Engineer: The target is a DUF4878 domain-containing protein from Chitinophaga: MKYLILFCFTLLVTNCDAQTSPVNVVKEYLSAIDSFDYVKAKKLLILNDNNLKSLQNIKKASDSMTPSKRAKYLSNKKVYHFKEEKVSAETAKIIATNNQGDFTVAIVFNLKKVGNKWLINDYTSDI

The starting nanobody, numbered sequentially, is: EVQLVESGGGLVQAGGSLRLSCAASGFTSSFIIRTWYRQAPGKEREWVAAINHNGKTRYADSVKGRFTISRDNSKNTVYLQMNSLKPEDTAVYYCNVKDVGLFGPDEEYWGQGTQVTVSS

A model of the two together, with the target as the first chain:
Amino acid sequence: MKYLILFCFTLLVTNCDAQTSPVNVVKEYLSAIDSFDYVKAKKLLILNDNNLKSLQNIKKASDSMTPSKRAKYLSNKKVYHFKEEKVSAETAKIIATNNQGDFTVAIVFNLKKVGNKWLINDYTSDI
Amino acid sequence: EVQLVESGGGLVQAGGSLRLSCAASGFTSSFIIRTWYRQAPGKEREWVAAINHNGKTRYADSVKGRFTISRDNSKNTVYLQMNSLKPEDTAVYYCNVKDVGLFGPDEEYWGQGTQVTVSS
């Protein structure tokens, strides 16, 4: 069934491709943040102190968002371009860029394969 | 509402030093890129130095080794230490904040500018 395959593809792309593809893990993480779904976002992270603090800070910012700022955020969602800088059997580096006029912002994601799943080990902005 | 206030500009002789400050308030994101730009008369505004939320810095080639960007998070203030100043550094210097966190809209804020004049 086309819609069953699309629903399974959506879940399997998020679960299978997201967990079996490092670039899809990054896309899913950013999508979860954009949807205020911090339970899903947490599942895509290696649960270390820096990742947990980062997610907590994002959630605090979300909780303090005014209705006006929330409406602006939802109407102007960020558009990222993704590049696989390095991908090996066990580690990956994915760069997400967002161009804002003459200034490009990059987020560098480092991932590790844990069992059969790719998880985000750390990320930071790069100038 | 985000507000940026520059200070520390003035007149200085070539070879001298100035320290610019940019006090900021009203940020809601932890992913902030704080930047100094400058604009000389008749020229386009140009990027000078930037510091991100992790303290990583970057400099324009024309100022490397002479200028240092730094921050004091307790005062929400960014500094530009300008040493070995040259007449070509004469410009209005602008503080800029780009709010580029993973969360919230991308926003960009500018200060009023502070004049730096380097005499020969």

Analyst: All structures and outcomes here are computed predictions, not measurements, and real binding may differ.

Engineer: Do the binder mutations N52→S and K98→R improve binding, or are they a liability?

Analyst: They improve predicted binding, and this mutant becomes the current lead. The starting nanobody cannot be placed reliably on the target. Now S52 in CDR2 rests against target I127, and R98 in CDR3 against target Q100. Either mutation could be responsible.

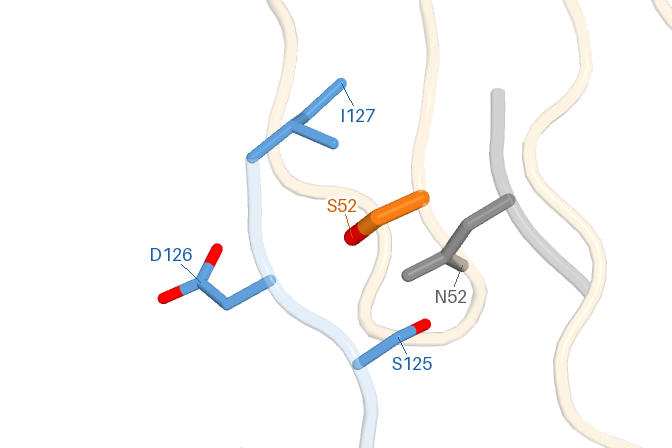
N52→S near target S125, D126 and I127, with the old side chain gray, the new one orange and target residues blue. Each close-up shows one of several predicted models, with close polar atoms joined by dashes; the text goes by what most predictions agree on, which may be fewer bonds.

Engineer: What do S52→R and R98→H do to binding?

Analyst: They weaken it in the model, so the current lead stays. Its contacts with target I127 and Q100 give way to an uncertain placement. Arginine may be too bulky for the serine's spot, but there are no dependable contacts to confirm that.

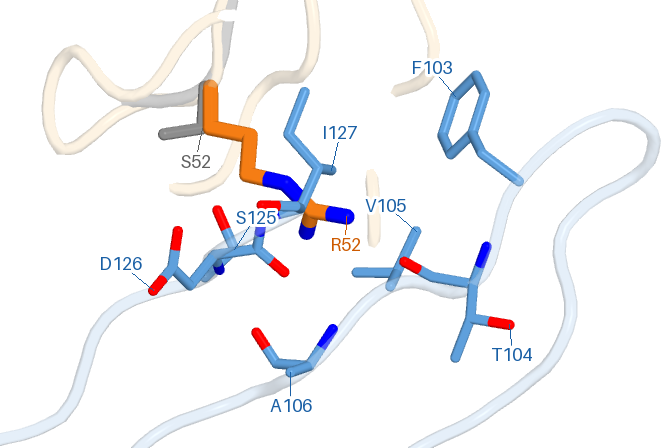
S52→R laid onto the earlier pose, near target F103, S125, D126 and I127.

Engineer: Relative to the current lead, would N54→A with R98→Y raise or lower binding?

Analyst: Neither; predicted binding is about the same, and neither is kept. Alanine in CDR2 loses the asparagine's hydrogen bond to target T124. Tyrosine still touches target Q100, adds a hydrogen bond to it and reaches target F103. The loss and gains may cancel.

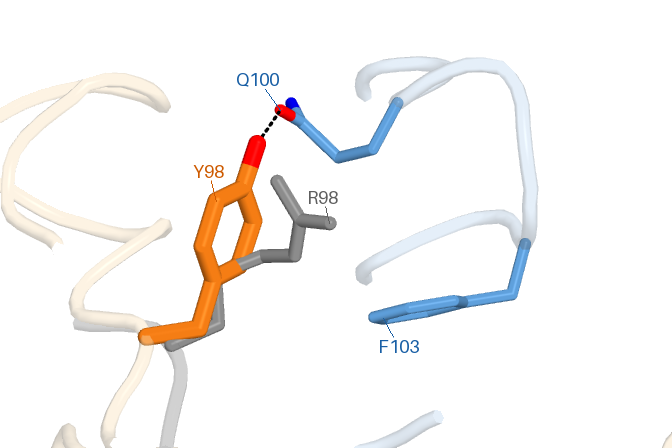
R98→Y beside target Q100 and F103.

Engineer: Is K56→T with G104→S a gain-of-affinity pair?

Analyst: Yes, predicted affinity improves greatly, making this the current lead. In CDR2, threonine replaces lysine's salt bridge to target D126 with a hydrogen bond, and binder N54 now bonds to that aspartate too. In CDR3, S104 only grazes target Y73 and K78, and the backbone bond to K78 comes from binder L102 instead of position 104. Both loops may settle more favorably, though the two effects cannot be separated.

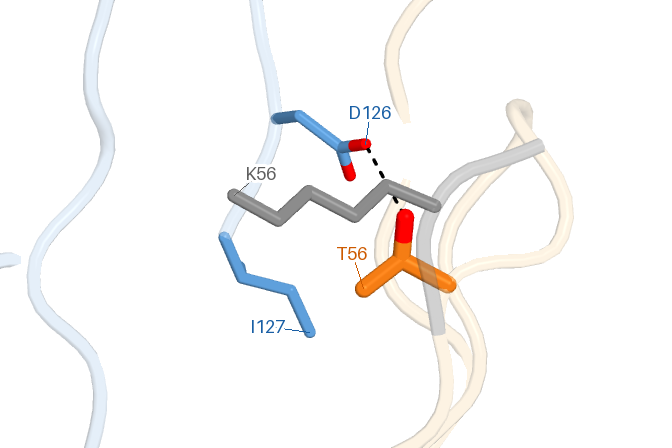
K56→T beside target D126 and I127.

Engineer: Any binding benefit from T35→I with F103→W?

Analyst: None. The pair is a predicted liability. Position 35 in CDR1 touches target F103 either way. The binder's own F103, in CDR3, nestles among target F36, I58, A61, S62, M65 and Y73, while tryptophan retains only I58 and A61. Its larger ring may fit this mostly hydrophobic pocket poorly.

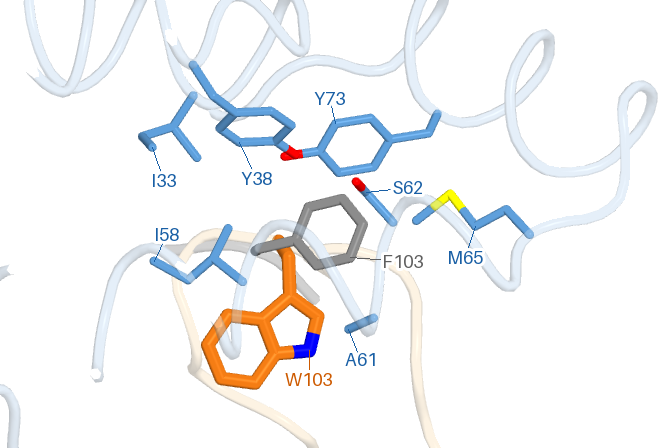
F103→W among target I58, A61, S62, M65 and Y73.

Engineer: Do I33→L and P105→V help binding, or hurt it?

Analyst: They help in the prediction, and both join the current lead. In CDR1, leucine touches target F103 and I127 as isoleucine does. In CDR3, valine trades proline's contact with target M65 for K69, K72 and Y73, and binder E107 gains a salt bridge to target K69. Removing proline's backbone constraint may let the loop lie along that helix.

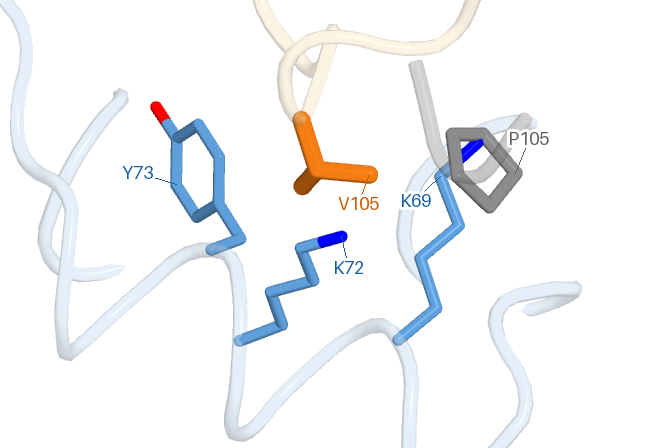
P105→V near target K69, K72 and Y73, with the old binder laid onto the new pose.

Engineer: What happens to binding with R98→K and S104→G?

Analyst: It is predicted to weaken sharply. In the current lead, S104 hydrogen-bonds to target K78 and Q100, whereas glycine merely brushes K78. Lysine swaps arginine's packing against target Q100 for a bond to its backbone. Losing the serine hydroxyl plausibly loosens the loop, although lysine may contribute.

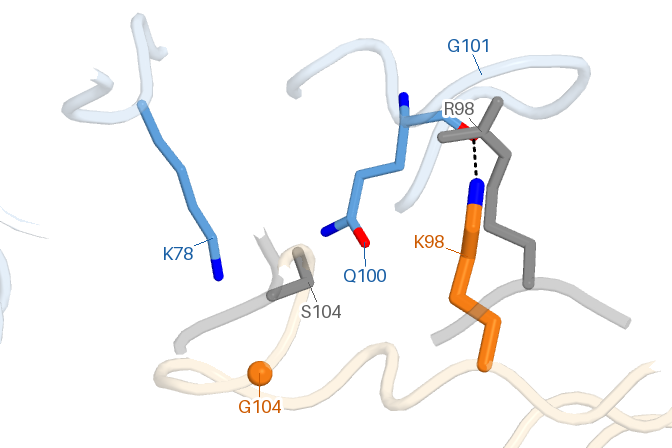
S104→G and R98→K near target K78, Q100 and G101.

Engineer: Would L33→F with T56→H be expected to raise or lower binding?

Analyst: Lower it, and by a lot in the model. Phenylalanine retains target F103 and I127, and histidine keeps the hydrogen bond to target D126. Elsewhere, binder Y37 and N54 stop packing against target D102 and D126, respectively. The larger rings may displace their neighbors, but the direct contacts don't explain such a drop.

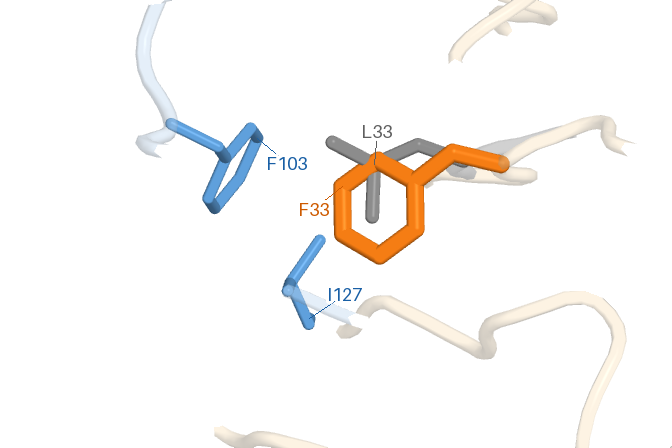
L33→F beside target F103 and I127.

Engineer: Does T35→H with F103→Y bring a gain in affinity?

Analyst: No, computed affinity falls steeply. Tyrosine keeps the pocket contacts and adds hydrogen bonds to target Y38 and the backbone of target I33. Histidine still touches target F103, but binder L33 loses that residue, and framework Y37 loses its hold on target D102. Histidine may therefore be disrupting this second patch.

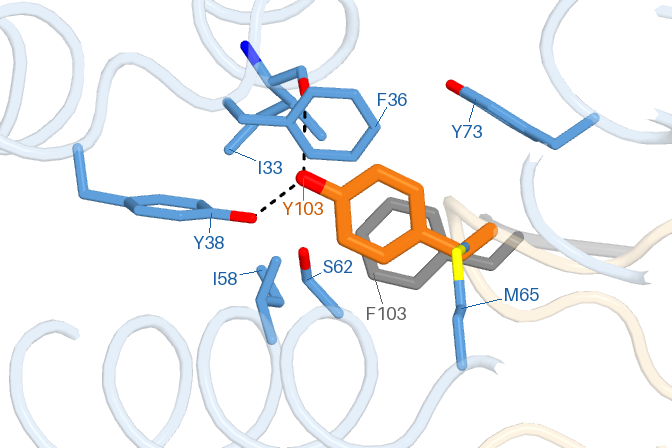
F103→Y among target I33, F36, Y38, I58 and Y73.

Engineer: Any benefit from V100→S and S104→T?

Analyst: None; they are a large predicted liability. In CDR3, serine exchanges valine's packing against target Q100 and V105 for a hydrogen bond to Q100. Threonine at 104 loses the bonds to target K78 and Q100 despite keeping a hydroxyl, and binder L102 also loses its backbone bond to K78. Threonine's branching may distort the loop, or the missing valine may leave it unsupported.

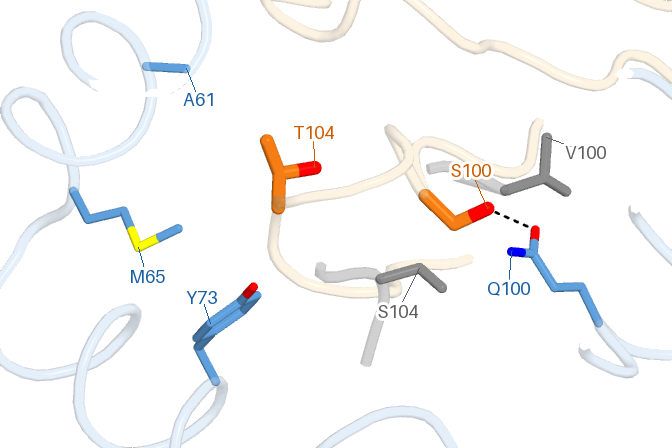
S104→T and V100→S near target M65, Y73 and Q100, with the old binder laid onto the new pose.

Engineer: Are T56→R and F103→V an improvement or a liability?

Analyst: A liability, according to the prediction. Arginine gives up threonine's hydrogen bond to target D126 for one to the backbone of target I127. Valine reaches only target I58 and Y73, so it probably underfills the pocket that phenylalanine spans.

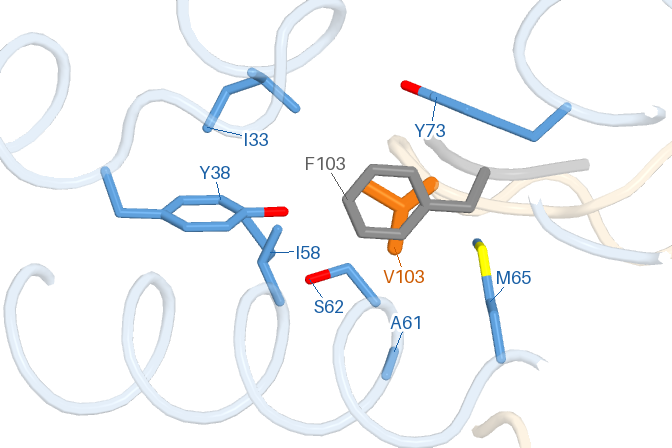
F103→V among target I33, I58, A61, M65 and Y73.

Engineer: What do T56→Y and S104→W do to binding?

Analyst: They greatly weaken modelled binding. Tyrosine lies against target D126 without a hydrogen bond, and binder S52 and N54 lose theirs to it as well. Tryptophan keeps the backbone bond to target K78 but lacks serine's side-chain bonds to K78 and Q100. Bulk seems a poor substitute for these polar links.

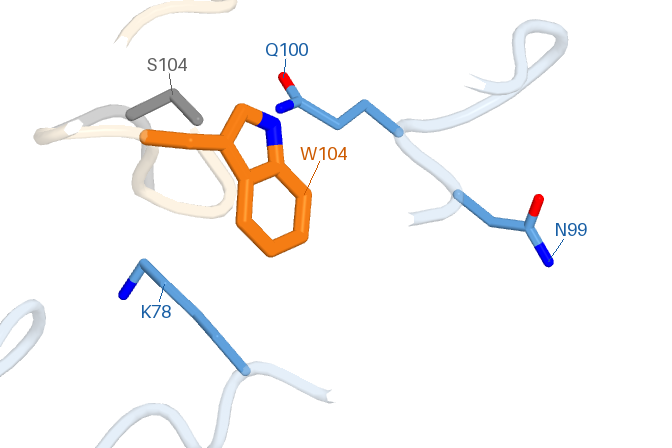
S104→W near target K78, N99 and Q100.

Engineer: Against the current lead, would R98→F with F103→V raise or lower binding?

Analyst: Lower it substantially, the model predicts. Phenylalanine at 98 meets target F103 instead of Q100, and valine at 103 keeps only target I58, S62 and Y73. Binder V100 also loses target Q100, and binder V105 loses target K69 and K72, suggesting a wider loosening of CDR3.

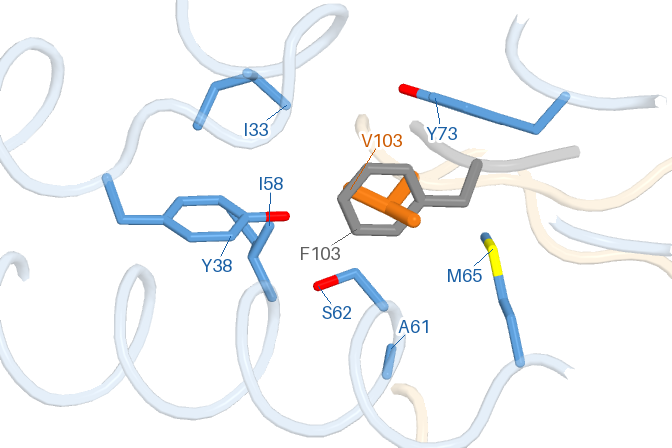
F103→V among target I33, I58, S62, M65 and Y73.

Engineer: Is R98→Y with E107→Y a gain-of-affinity combination?

Analyst: No, it markedly reduces predicted affinity. Position 98 again shifts from target Q100 to F103. In CDR3, tyrosine at 107 scarcely reaches target K69, and glutamate's salt bridge is gone. Since R98→Y also appears in an earlier neutral mutant, the lost charge is the likelier cause, though the backgrounds differ.

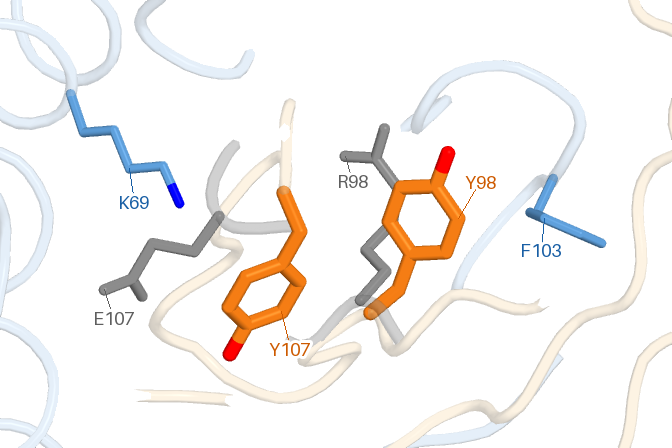
R98→Y and E107→Y near target K69 and F103, with the old binder laid onto the new pose.

Engineer: Any binding benefit from T35→I with L102→Y?

Analyst: No predicted benefit and no harm, so the current lead stands. Isoleucine preserves the contact with target F103. In CDR3, tyrosine loses leucine's packing against target I58 and its backbone bond to target Y73, but keeps the one to K78. That bond may matter more than the side chain.

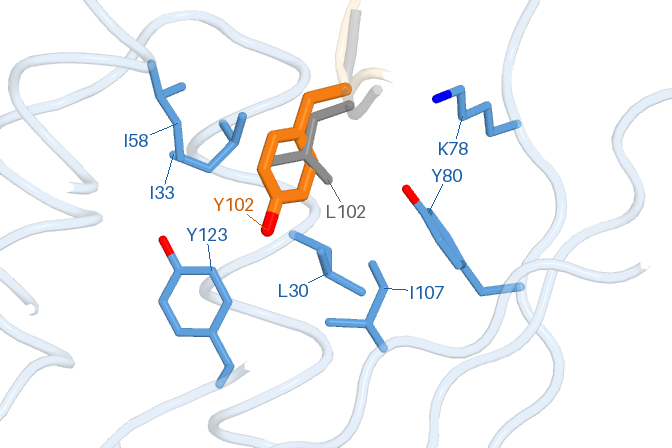
L102→Y near target I58, K78, Y80 and Y123.

Engineer: Do G101→S and F103→Y improve binding, or are they a liability?

Analyst: Neither; they are neutral in the model and are not carried forward. Serine in CDR3 loses glycine's backbone bond to target K78, and tyrosine retains only target I58 and A61. The contacts don't explain this tolerance, but it points toward T35→H as the trouble in the earlier F103→Y mutant.

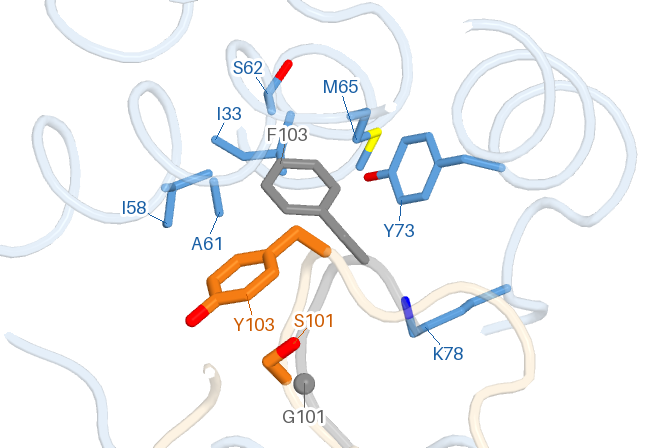
F103→Y and G101→S near target I58, A61, Y73 and K78.

Engineer: Which design comes out best overall?

Analyst: The current lead, carrying I33→L, N52→S, K56→T, K98→R, G104→S and P105→V. It has a confidently modelled interface and is predicted to bind far better than the start.

Its sequence is: EVQLVESGGGLVQAGGSLRLSCAASGFTSSFILRTWYRQAPGKEREWVAAISHNGTTRYADSVKGRFTISRDNSKNTVYLQMNSLKPEDTAVYYCNVRDVGLFSVDEEYWGQGTQVTVSS

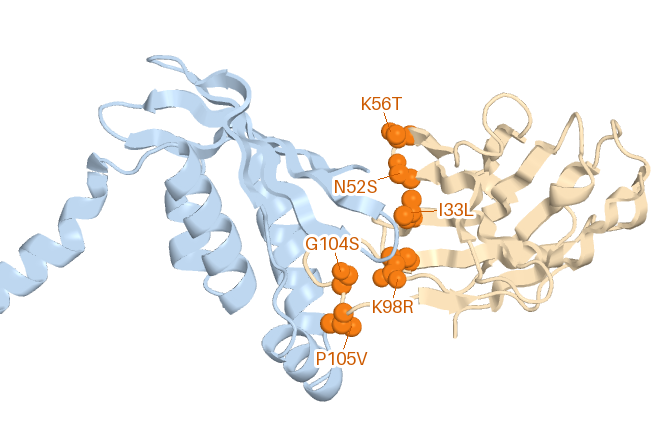
The final complex, with the target pale blue, the binder pale orange and side chains that differ from the start as orange spheres.

Engineer: What does this target want from a binder?

Analyst: Because the mutations come in pairs, preferences at single positions are inferences. In CDR3, the predictions favor phenylalanine at 103 for the pocket around target I58, M65 and Y73, with tyrosine tolerated in one pairing. They favor serine at 104 and a loop backbone that bonds to target K78, valine at 105 against the helix, and glutamate at 107 opposite target K69. Binder R98 and V100 cover target Q100.

In CDR2, they favor small polar side chains at 52, 54 and 56 around target D126. Binder L33, T35, W47 and A50 surround target F103, while binder Y37 bonds to target D102.

They disfavor mutants with bulky residues at 33, 52 or 56, histidine at 35, valine or tryptophan at 103, or replacements for binder V100, S104 or E107. Added hydrogen bonds or larger rings appear to offer little when neighboring contacts are lost in exchange.